# An antibody Fv against ribonuclease VapC

The target was the bacterial ribonuclease VapC: MNGNRYLLDTNAIIALLQGNSQLLQLLQNADWIGISIISQLEFLAFSGLSPSDIQVFQQFLQRVEVVSLMAGDTVLIQRIIQLRQQYRLKLPDAIVAAMAIQTNAKLVTADQEFAKVSPITVISW

The starting Fv, with each chain numbered sequentially and its residues prefixed H: (heavy) or L: (light), was: VH: QITLKESGPTLVKPTQTLTLTCTVSGFSLVFTPINWIRQPPGKALEWLGVIIDEEDKYYNAAFMSRLTITKDNSKNQVVLTMNNMDPVDTATYYCARRTLAFTDEPRFYWGQGTLVTVSS VL: DIQMTQSPSSLSASVGDRVTITCKASQDVSKWLAWYQQKPGKAPKLLIYDASTRATGVPDRFSGSGYGTDFTFTISSLQPEDIATYFCQQYYSDRLTFGQGTKLEIK

Folding the sequences together gives this model.
Amino acid sequence: MNGNRYLLDTNAIIALLQGNSQLLQLLQNADWIGISIISQLEFLAFSGLSPSDIQVFQQFLQRVEVVSLMAGDTVLIQRIIQLRQQYRLKLPDAIVAAMAIQTNAKLVTADQEFAKVSPITVISW
Amino acid sequence: QITLKESGPTLVKPTQTLTLTCTVSGFSLVFTPINWIRQPPGKALEWLGVIIDEEDKYYNAAFMSRLTITKDNSKNQVVLTMNNMDPVDTATYYCARRTLAFTDEPRFYWGQGTLVTVSS
Amino acid sequence: DIQMTQSPSSLSASVGDRVTITCKASQDVSKWLAWYQQKPGKAPKLLIYDASTRATGVPDRFSGSGYGTDFTFTISSLQPEDIATYFCQQYYSDRLTFGQGTKLEIK
């Protein structure tokens, strides 16, 4: 049982910052909240970001842990490769799924692609 | 549906403190910027300030010495406090929600406004 | 702060006329500009956002253009119900600023 540990992917971050009350209620009781470095990059890469969007996102970043991918983390790297091959995931998705496992967190996502990844617990809204 | 509604006194005497409440529905306040804007009769809109979070607020320099904006996320309320009211502060006061610009949503949702008259 | 200078301050036109209102920002605001219609006693109604995107339900006769510092709002064929004050608003910054408004009257 993962307890109240949550890893948010990009679509969950967007919904939360747009004021989704269900996600907020979920996160208010969290022991740990994280995002992948992949999700940080995906958000900041949106072509239509305004300075205000960046400011809101930076406020959010102060309250979460950003999980990094380090070249020396052999266990995480092997898990990414295994998940990608076993579940035929796109590389960004495999990284996010592997990070959810590594951090012992439930993956918060609207992406149905993760439903097939049996080692993770997926929360949608 | 997303709604914002301003409430508070409609008449305030000079030197008194004005407190207005913006009550929201259909979204969570936690990361959502809420602006306060006013309009004196027959004049342009004036931005008063914005709160994203208690640690991330900005005020119009002309009002910052007497203006405080706070959030109560559990009550879905944003509160404007403005000290030392003067007749020139007579205006309709609005709250407005800002949305993420890369989405298909309208950039701002406005409340209907509340007229505050400052007189003896 | 970013100053928004709007012209003209008032305008009188006939039904069917093309109406043009301009807004100039004191510094680059990219596309982060909106146009509003406001009738007496009412809250502002958003017509155009992101400089040129028409809000849902806004008639095709209303349009906006521009980028950076110079913006234009156009009513292609003025209708009687278009009597209102129109103003621009920048939201490039968290510190919102507004044009002083253009009062539109029908001859």

All structures here were computer models, and all effects on binding were predicted from them rather than measured.

## CDR-H3 and the target surface around Asp53

The first variant carried H:R98E. H:Arg98 had lain against target Ser52 and hydrogen-bonded to it. The predicted loss was large, and the complex could no longer be modelled with confidence. Reversing the charge probably removed a useful hydrogen-bond donor and placed an acid near target Asp53.

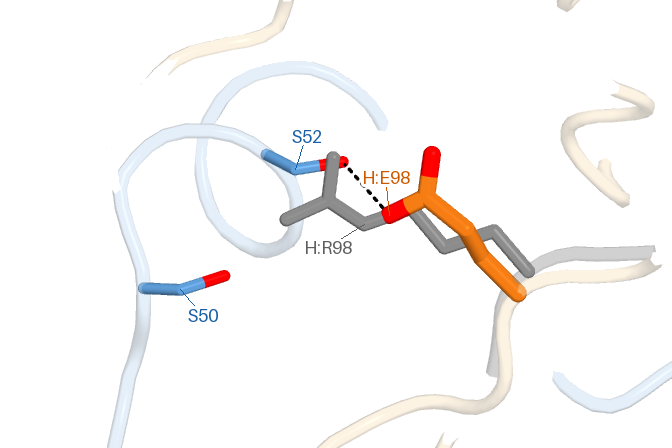
H:R98E beside target Ser50 and Ser52, with the old side chain gray, the new one orange and target residues blue. These views use one predicted model apiece and draw its polar contacts as dashes; the text goes by what most predictions agree on, which may be fewer bonds.

H:A101V enlarged an alanine whose backbone hydrogen-bonded to target Asp53. This variant was expected to be a weaker binder than the starting design. Valine kept that bond and packed against target Leu49, Ser50 and Asp53, but H:Phe102 lost contact with Asp53. A branched side chain may have crowded the loop.

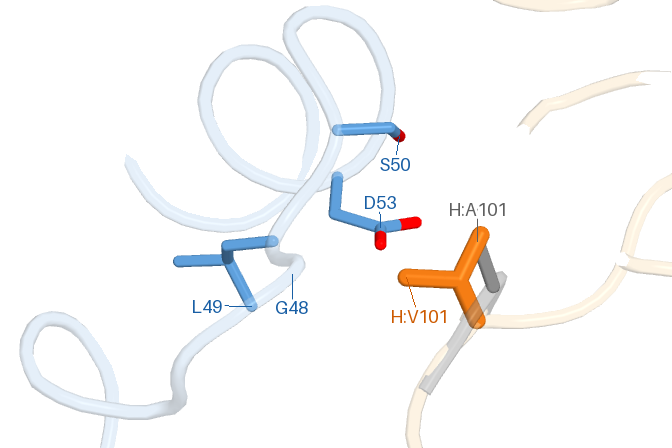
H:A101V with target Gly48, Leu49, Ser50 and Asp53.

H:S28L/H:F102V altered two loops. In CDR-H1, H:Ser28 had shared a backbone hydrogen bond with target Gly19 and touched Leu24. H:Phe102 had occupied a mostly hydrophobic patch formed by target Ile14, Phe43, Phe46, Gly48, Leu49 and Asp53. A large predicted loss followed. With no reliable model of the complex, neither mutation could be singled out.

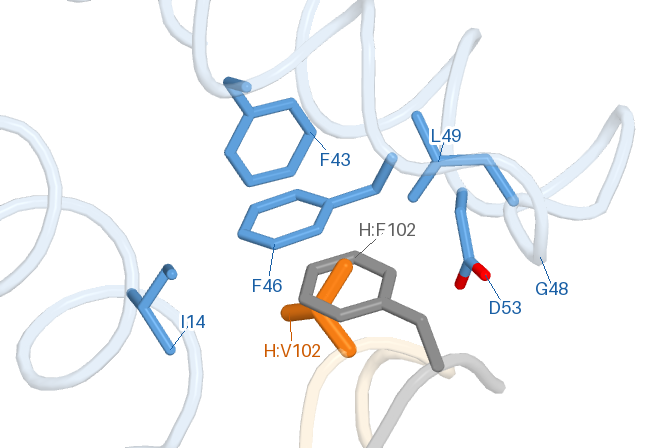
H:F102V among target Ile14, Phe43, Phe46 and Leu49.

H:F102W placed a larger ring on the same patch, and predicted binding was about unchanged. Tryptophan retained target Ile14, Phe43 and Phe46 while giving up Gly48, Leu49 and Asp53, and H:Arg98 switched its hydrogen bond from target Ser52 to Ser50. The retained hydrophobic contacts may have been the ones that mattered most.

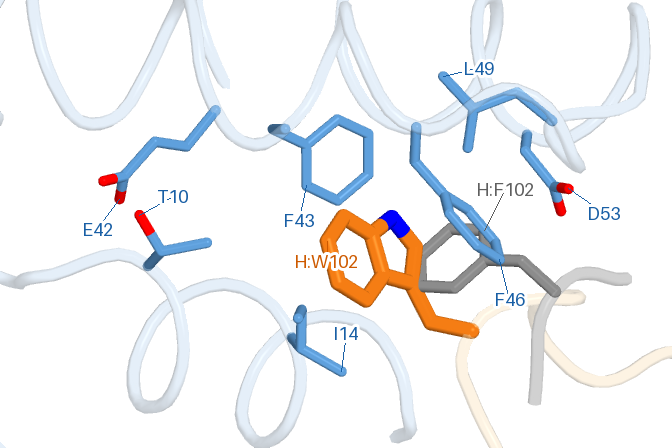
H:F102W with target residues including Ile14, Phe43 and Phe46.

## CDR-L1 and CDR-H1 on the flanks

L:W32F shrank the CDR-L1 ring that rested on the target loop of Gly48, Leu49 and Ser50. The result was a predicted gain, and this variant became the best design so far. Phenylalanine touched the same residues. H:Arg98 gained a hydrogen bond to target Ser50, while H:Ala101 lost its bond to target Asp53 and H:Phe102 its packing there. The smaller ring perhaps let the loops settle together more comfortably.

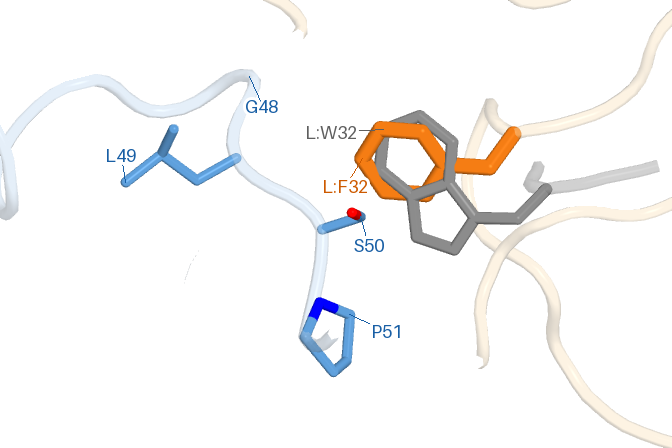
L:W32F beside target Gly48, Leu49, Ser50 and Pro51.

On that background, H:F27W/H:S28K replaced two residues that touched target Gly19, the serine also through its backbone hydrogen bond. The pair was expected to make a much weaker binder. Tryptophan spread over target Gln18, Gly19 and Asn20, and lysine reached Ser21 and Leu24, but the backbone bond disappeared. Its loss may have outweighed the added packing, although the mutations were not tested separately.

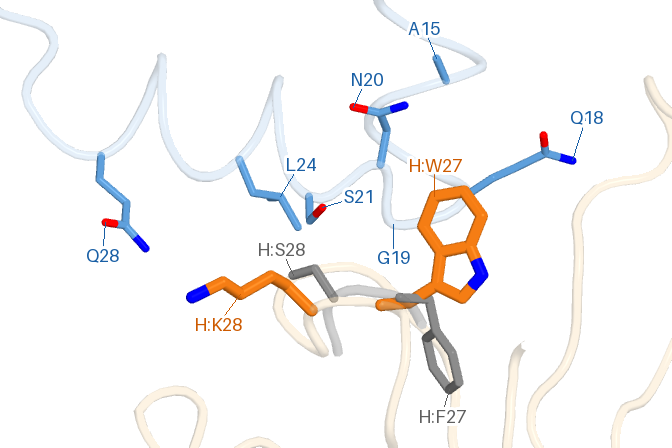
H:F27W/H:S28K with target Gln18, Gly19, Asn20, Ser21 and Leu24.

H:V30E put an acid in place of a valine that leaned on target Leu24. Little changed in predicted binding. Glutamate kept that contact and formed a salt bridge with target Arg63, while H:Phe27 left target Gly19. The cost of stripping water from the charges may have offset their attraction.

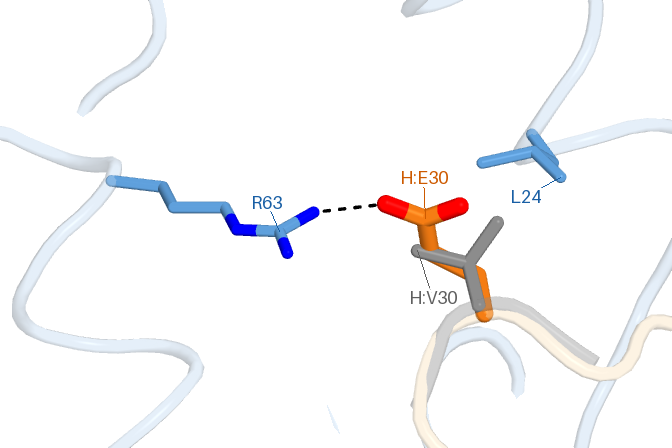
H:V30E with target Leu24 and Arg63.

## Around target Gln18 and Gly19

H:T99R lengthened a CDR-H3 residue that only grazed target Gln18 and Asp53. It brought a predicted loss. Arginine hydrogen-bonded to Gln18, but H:Thr103 lost its own bond to that residue. The design apparently took on bulk and charge merely to exchange one partner for another.

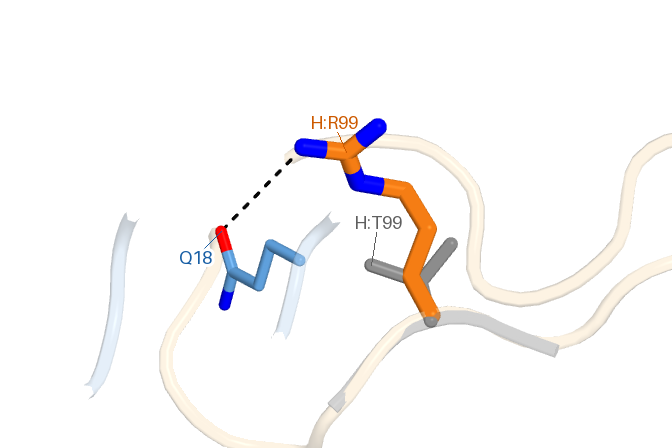
H:T99R next to target Gln18.

H:S28T added a methyl group to the serine whose backbone paired with target Gly19. The variant was expected to bind about as well as the best design so far. Threonine preserved the pairing, made a further hydrogen bond to the Gly19 backbone and touched target Ser21 and Leu24. A small hydroxyl side chain seemed to suit this position, though the extra contacts brought no evident benefit.

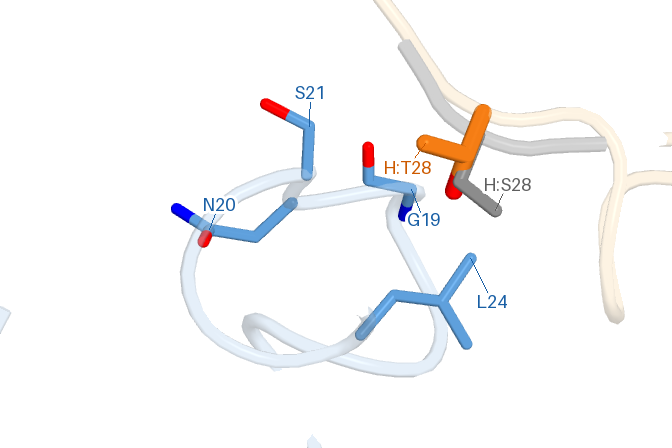
H:S28T with target Gly19, Asn20, Ser21 and Leu24.

## The hydrophobic patch and the segment from Ser50 to Gln59

H:A101S gave a hydroxyl to an alanine that by now only brushed target Phe46, Gly48 and Asp53. This variant was expected to be a stronger binder, and the mutation was carried forward with L:W32F. Serine hydrogen-bonded to target Ser50 in place of H:Arg98, and its backbone regained the bond to Asp53. H:Phe102 also touched Asp53 again, although H:Asp56 lost a bond to target Gln55. Taken with the valine result, this suggested a site with room for a small polar group but little hydrophobic bulk.

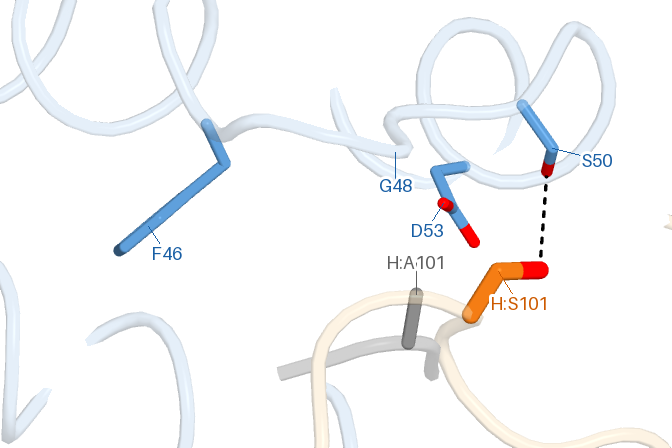
H:A101S with target Phe46, Gly48, Ser50 and Asp53.

H:D56L/H:F102I changed a CDR-H2 aspartate lying against target Gln59 and the phenylalanine on the hydrophobic patch. A predicted gain made this the best design so far, with both mutations kept. Leucine still touched Gln59, and isoleucine covered target Ile14, Phe43, Phe46 and Leu49. H:Leu100 gained packing with target Leu17, as did H:Thr103 with Gln18, and the bond to target Ser50 passed from H:Ser101 back to H:Arg98. Either a closer fit of CDR-H3 or the removal of a charge from CDR-H2 could have been responsible.

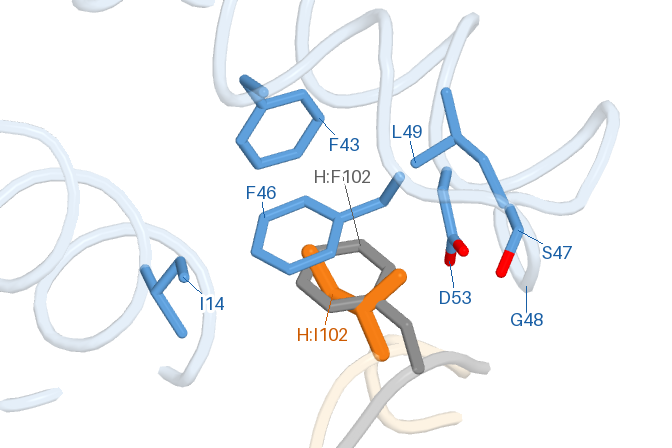
H:F102I among target Ile14, Phe43, Phe46 and Leu49.

H:R98E/H:T99G combined the charge reversal with removal of the neighboring side chain. H:Arg98 had bonded to target Ser50 and packed against Ser52, whereas H:Thr99 made only glancing contact with Gln18 and Asp53. The variant was expected to be a far weaker binder. Glutamate scarcely reached Ser52, and new hydrogen bonds from H:Ser101 and H:Glu105 did not compensate. Because H:R98E alone had fared similarly, it was the likelier cause.

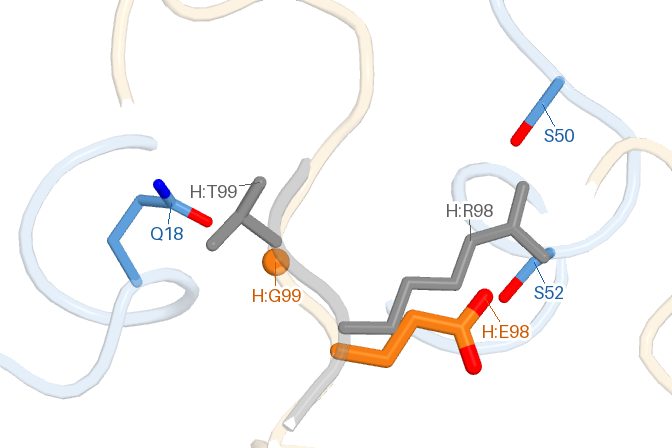
H:R98E/H:T99G with target Gln18, Ser50 and Ser52.

L:L96R introduced a charge at a CDR-L3 position with no consistent target contact. The predicted loss was large, even though arginine hydrogen-bonded to target Ser52 and H:Arg98 gained a salt bridge with target Asp53. These contacts did not explain the result. The leucine may have supported packing between the antibody chains.

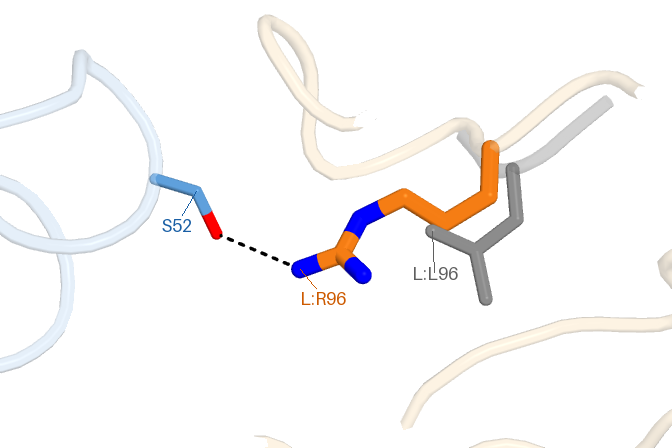
L:L96R beside target Ser52.

## Target Leu17, Leu24 and the edges of the site

H:S28W/H:L100F enlarged two residues that made backbone hydrogen bonds, H:Ser28 to target Gly19 and H:Leu100 to target Gln18. The leucine also packed against target Leu17, Gln18 and Asp53. Much weaker binding was predicted. Tryptophan met target Leu16, Leu24 and Leu27, and phenylalanine met Leu17, Phe43, Asp53 and Val56. Both backbone bonds vanished, however, as did the bond from H:Thr103 to Gln18. One or both rings probably pushed the loops out of register.

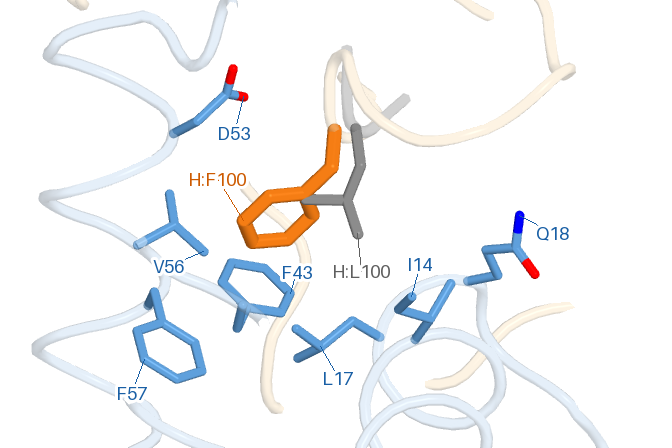
H:L100F with target Leu17, Gln18, Phe43, Asp53 and Val56.

H:V30E was tried again on the updated design, where the valine still touched target Leu24. Neither gain nor loss was predicted. The salt bridge to target Arg63 reappeared and H:Ser28 bonded to target Ser21. Since H:Asp53 already paired with Arg63, a second acid may have had little to add.

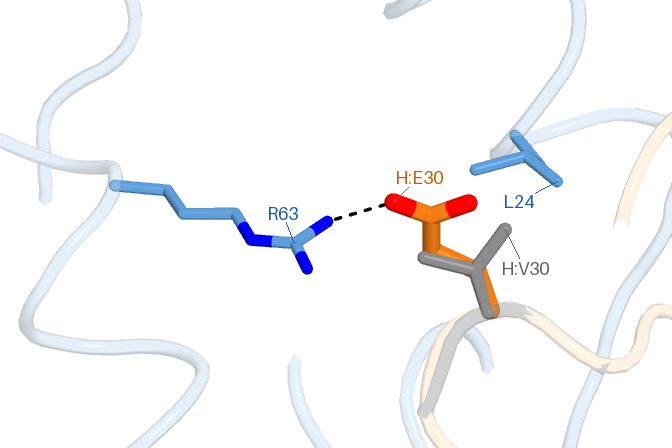
H:V30E beside target Leu24 and Arg63.

L:Y92N removed a CDR-L3 ring that rested on target Pro51. Predicted binding stayed about level. Asparagine hardly reached the proline, but L:Asp94 gained a hydrogen bond to target Gln55 and H:Tyr58 packed against that glutamine. The proline contact was probably either minor or offset by these adjustments.

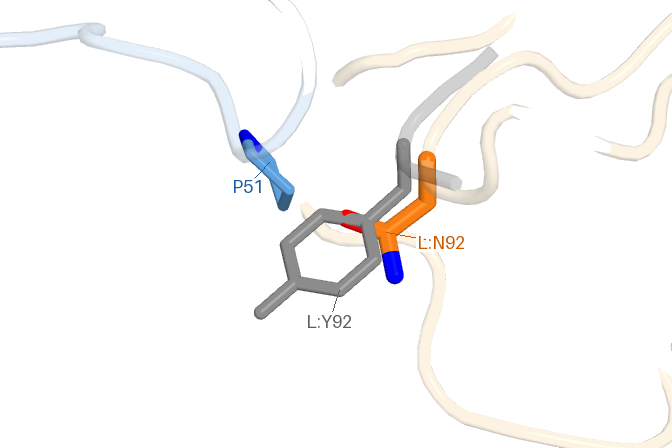
L:Y92N next to target Pro51.

H:T32Y/H:Y58S enlarged a threonine that skimmed target Leu17, Gln18 and Gly19, and shortened a tyrosine that hydrogen-bonded to target Gln55. The outcome was a large predicted loss, with no dependable placement of the antibody. Crowding near Gln18 and loss of the Gln55 bond were both plausible causes, but they could not be separated.

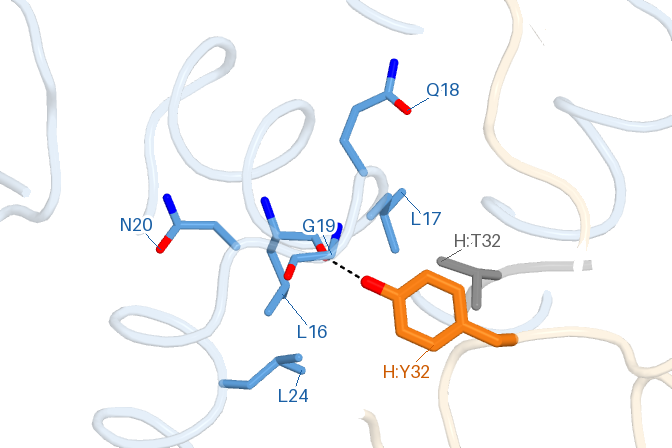
H:T32Y with target residues including Leu17, Gln18 and Gly19.

## The interface as a whole

The best design overall carried H:D56L/H:A101S/H:F102I/L:W32F and was expected to be a much stronger binder than the starting Fv. Its sequence was: VH: QITLKESGPTLVKPTQTLTLTCTVSGFSLVFTPINWIRQPPGKALEWLGVIIDEELKYYNAAFMSRLTITKDNSKNQVVLTMNNMDPVDTATYYCARRTLSITDEPRFYWGQGTLVTVSS VL: DIQMTQSPSSLSASVGDRVTITCKASQDVSKFLAWYQQKPGKAPKLLIYDASTRATGVPDRFSGSGYGTDFTFTISSLQPEDIATYFCQQYYSDRLTFGQGTKLEIK

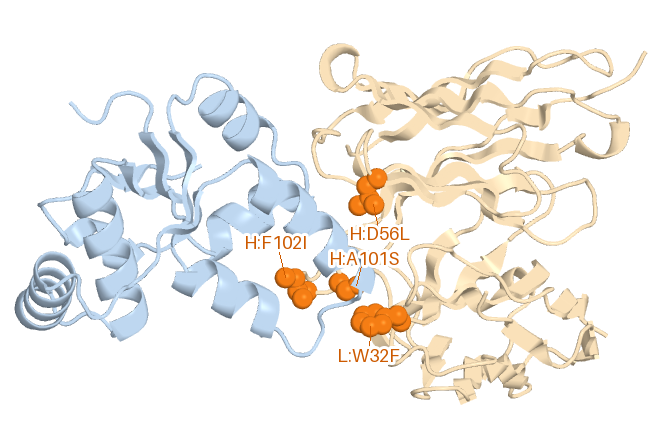
The final complex, with the target pale blue, the binder pale orange and side chains that differ from the start shown as orange spheres.

The predictions favored an interface centered on CDR-H3. They preferred arginine to an acid at H:98, beside target Ser50 and Ser52, and a small polar residue at H:101, near Asp53. At H:102, a hydrophobic side chain reaching target Ile14, Phe43 and Phe46 was the common feature, and it did not need to be aromatic. The favored designs also kept H:Arg97, H:Leu100 and H:Thr103 around target Gln18.

On the flanks, the predictions favored phenylalanine over tryptophan at L:32, and serine or threonine at H:28 with its backbone paired to target Gly19. Leucine at H:56 was favored together with isoleucine at H:102. H:Phe31, against target Leu16, Leu17, Phe60 and Arg63, was never varied, while H:30 and L:92 tolerated the polar replacements tried.

The changes to avoid were valine at H:101, arginine at H:99 or L:96, and bulky combinations that gained packing at the expense of backbone hydrogen bonds to target Gln18 and Gly19.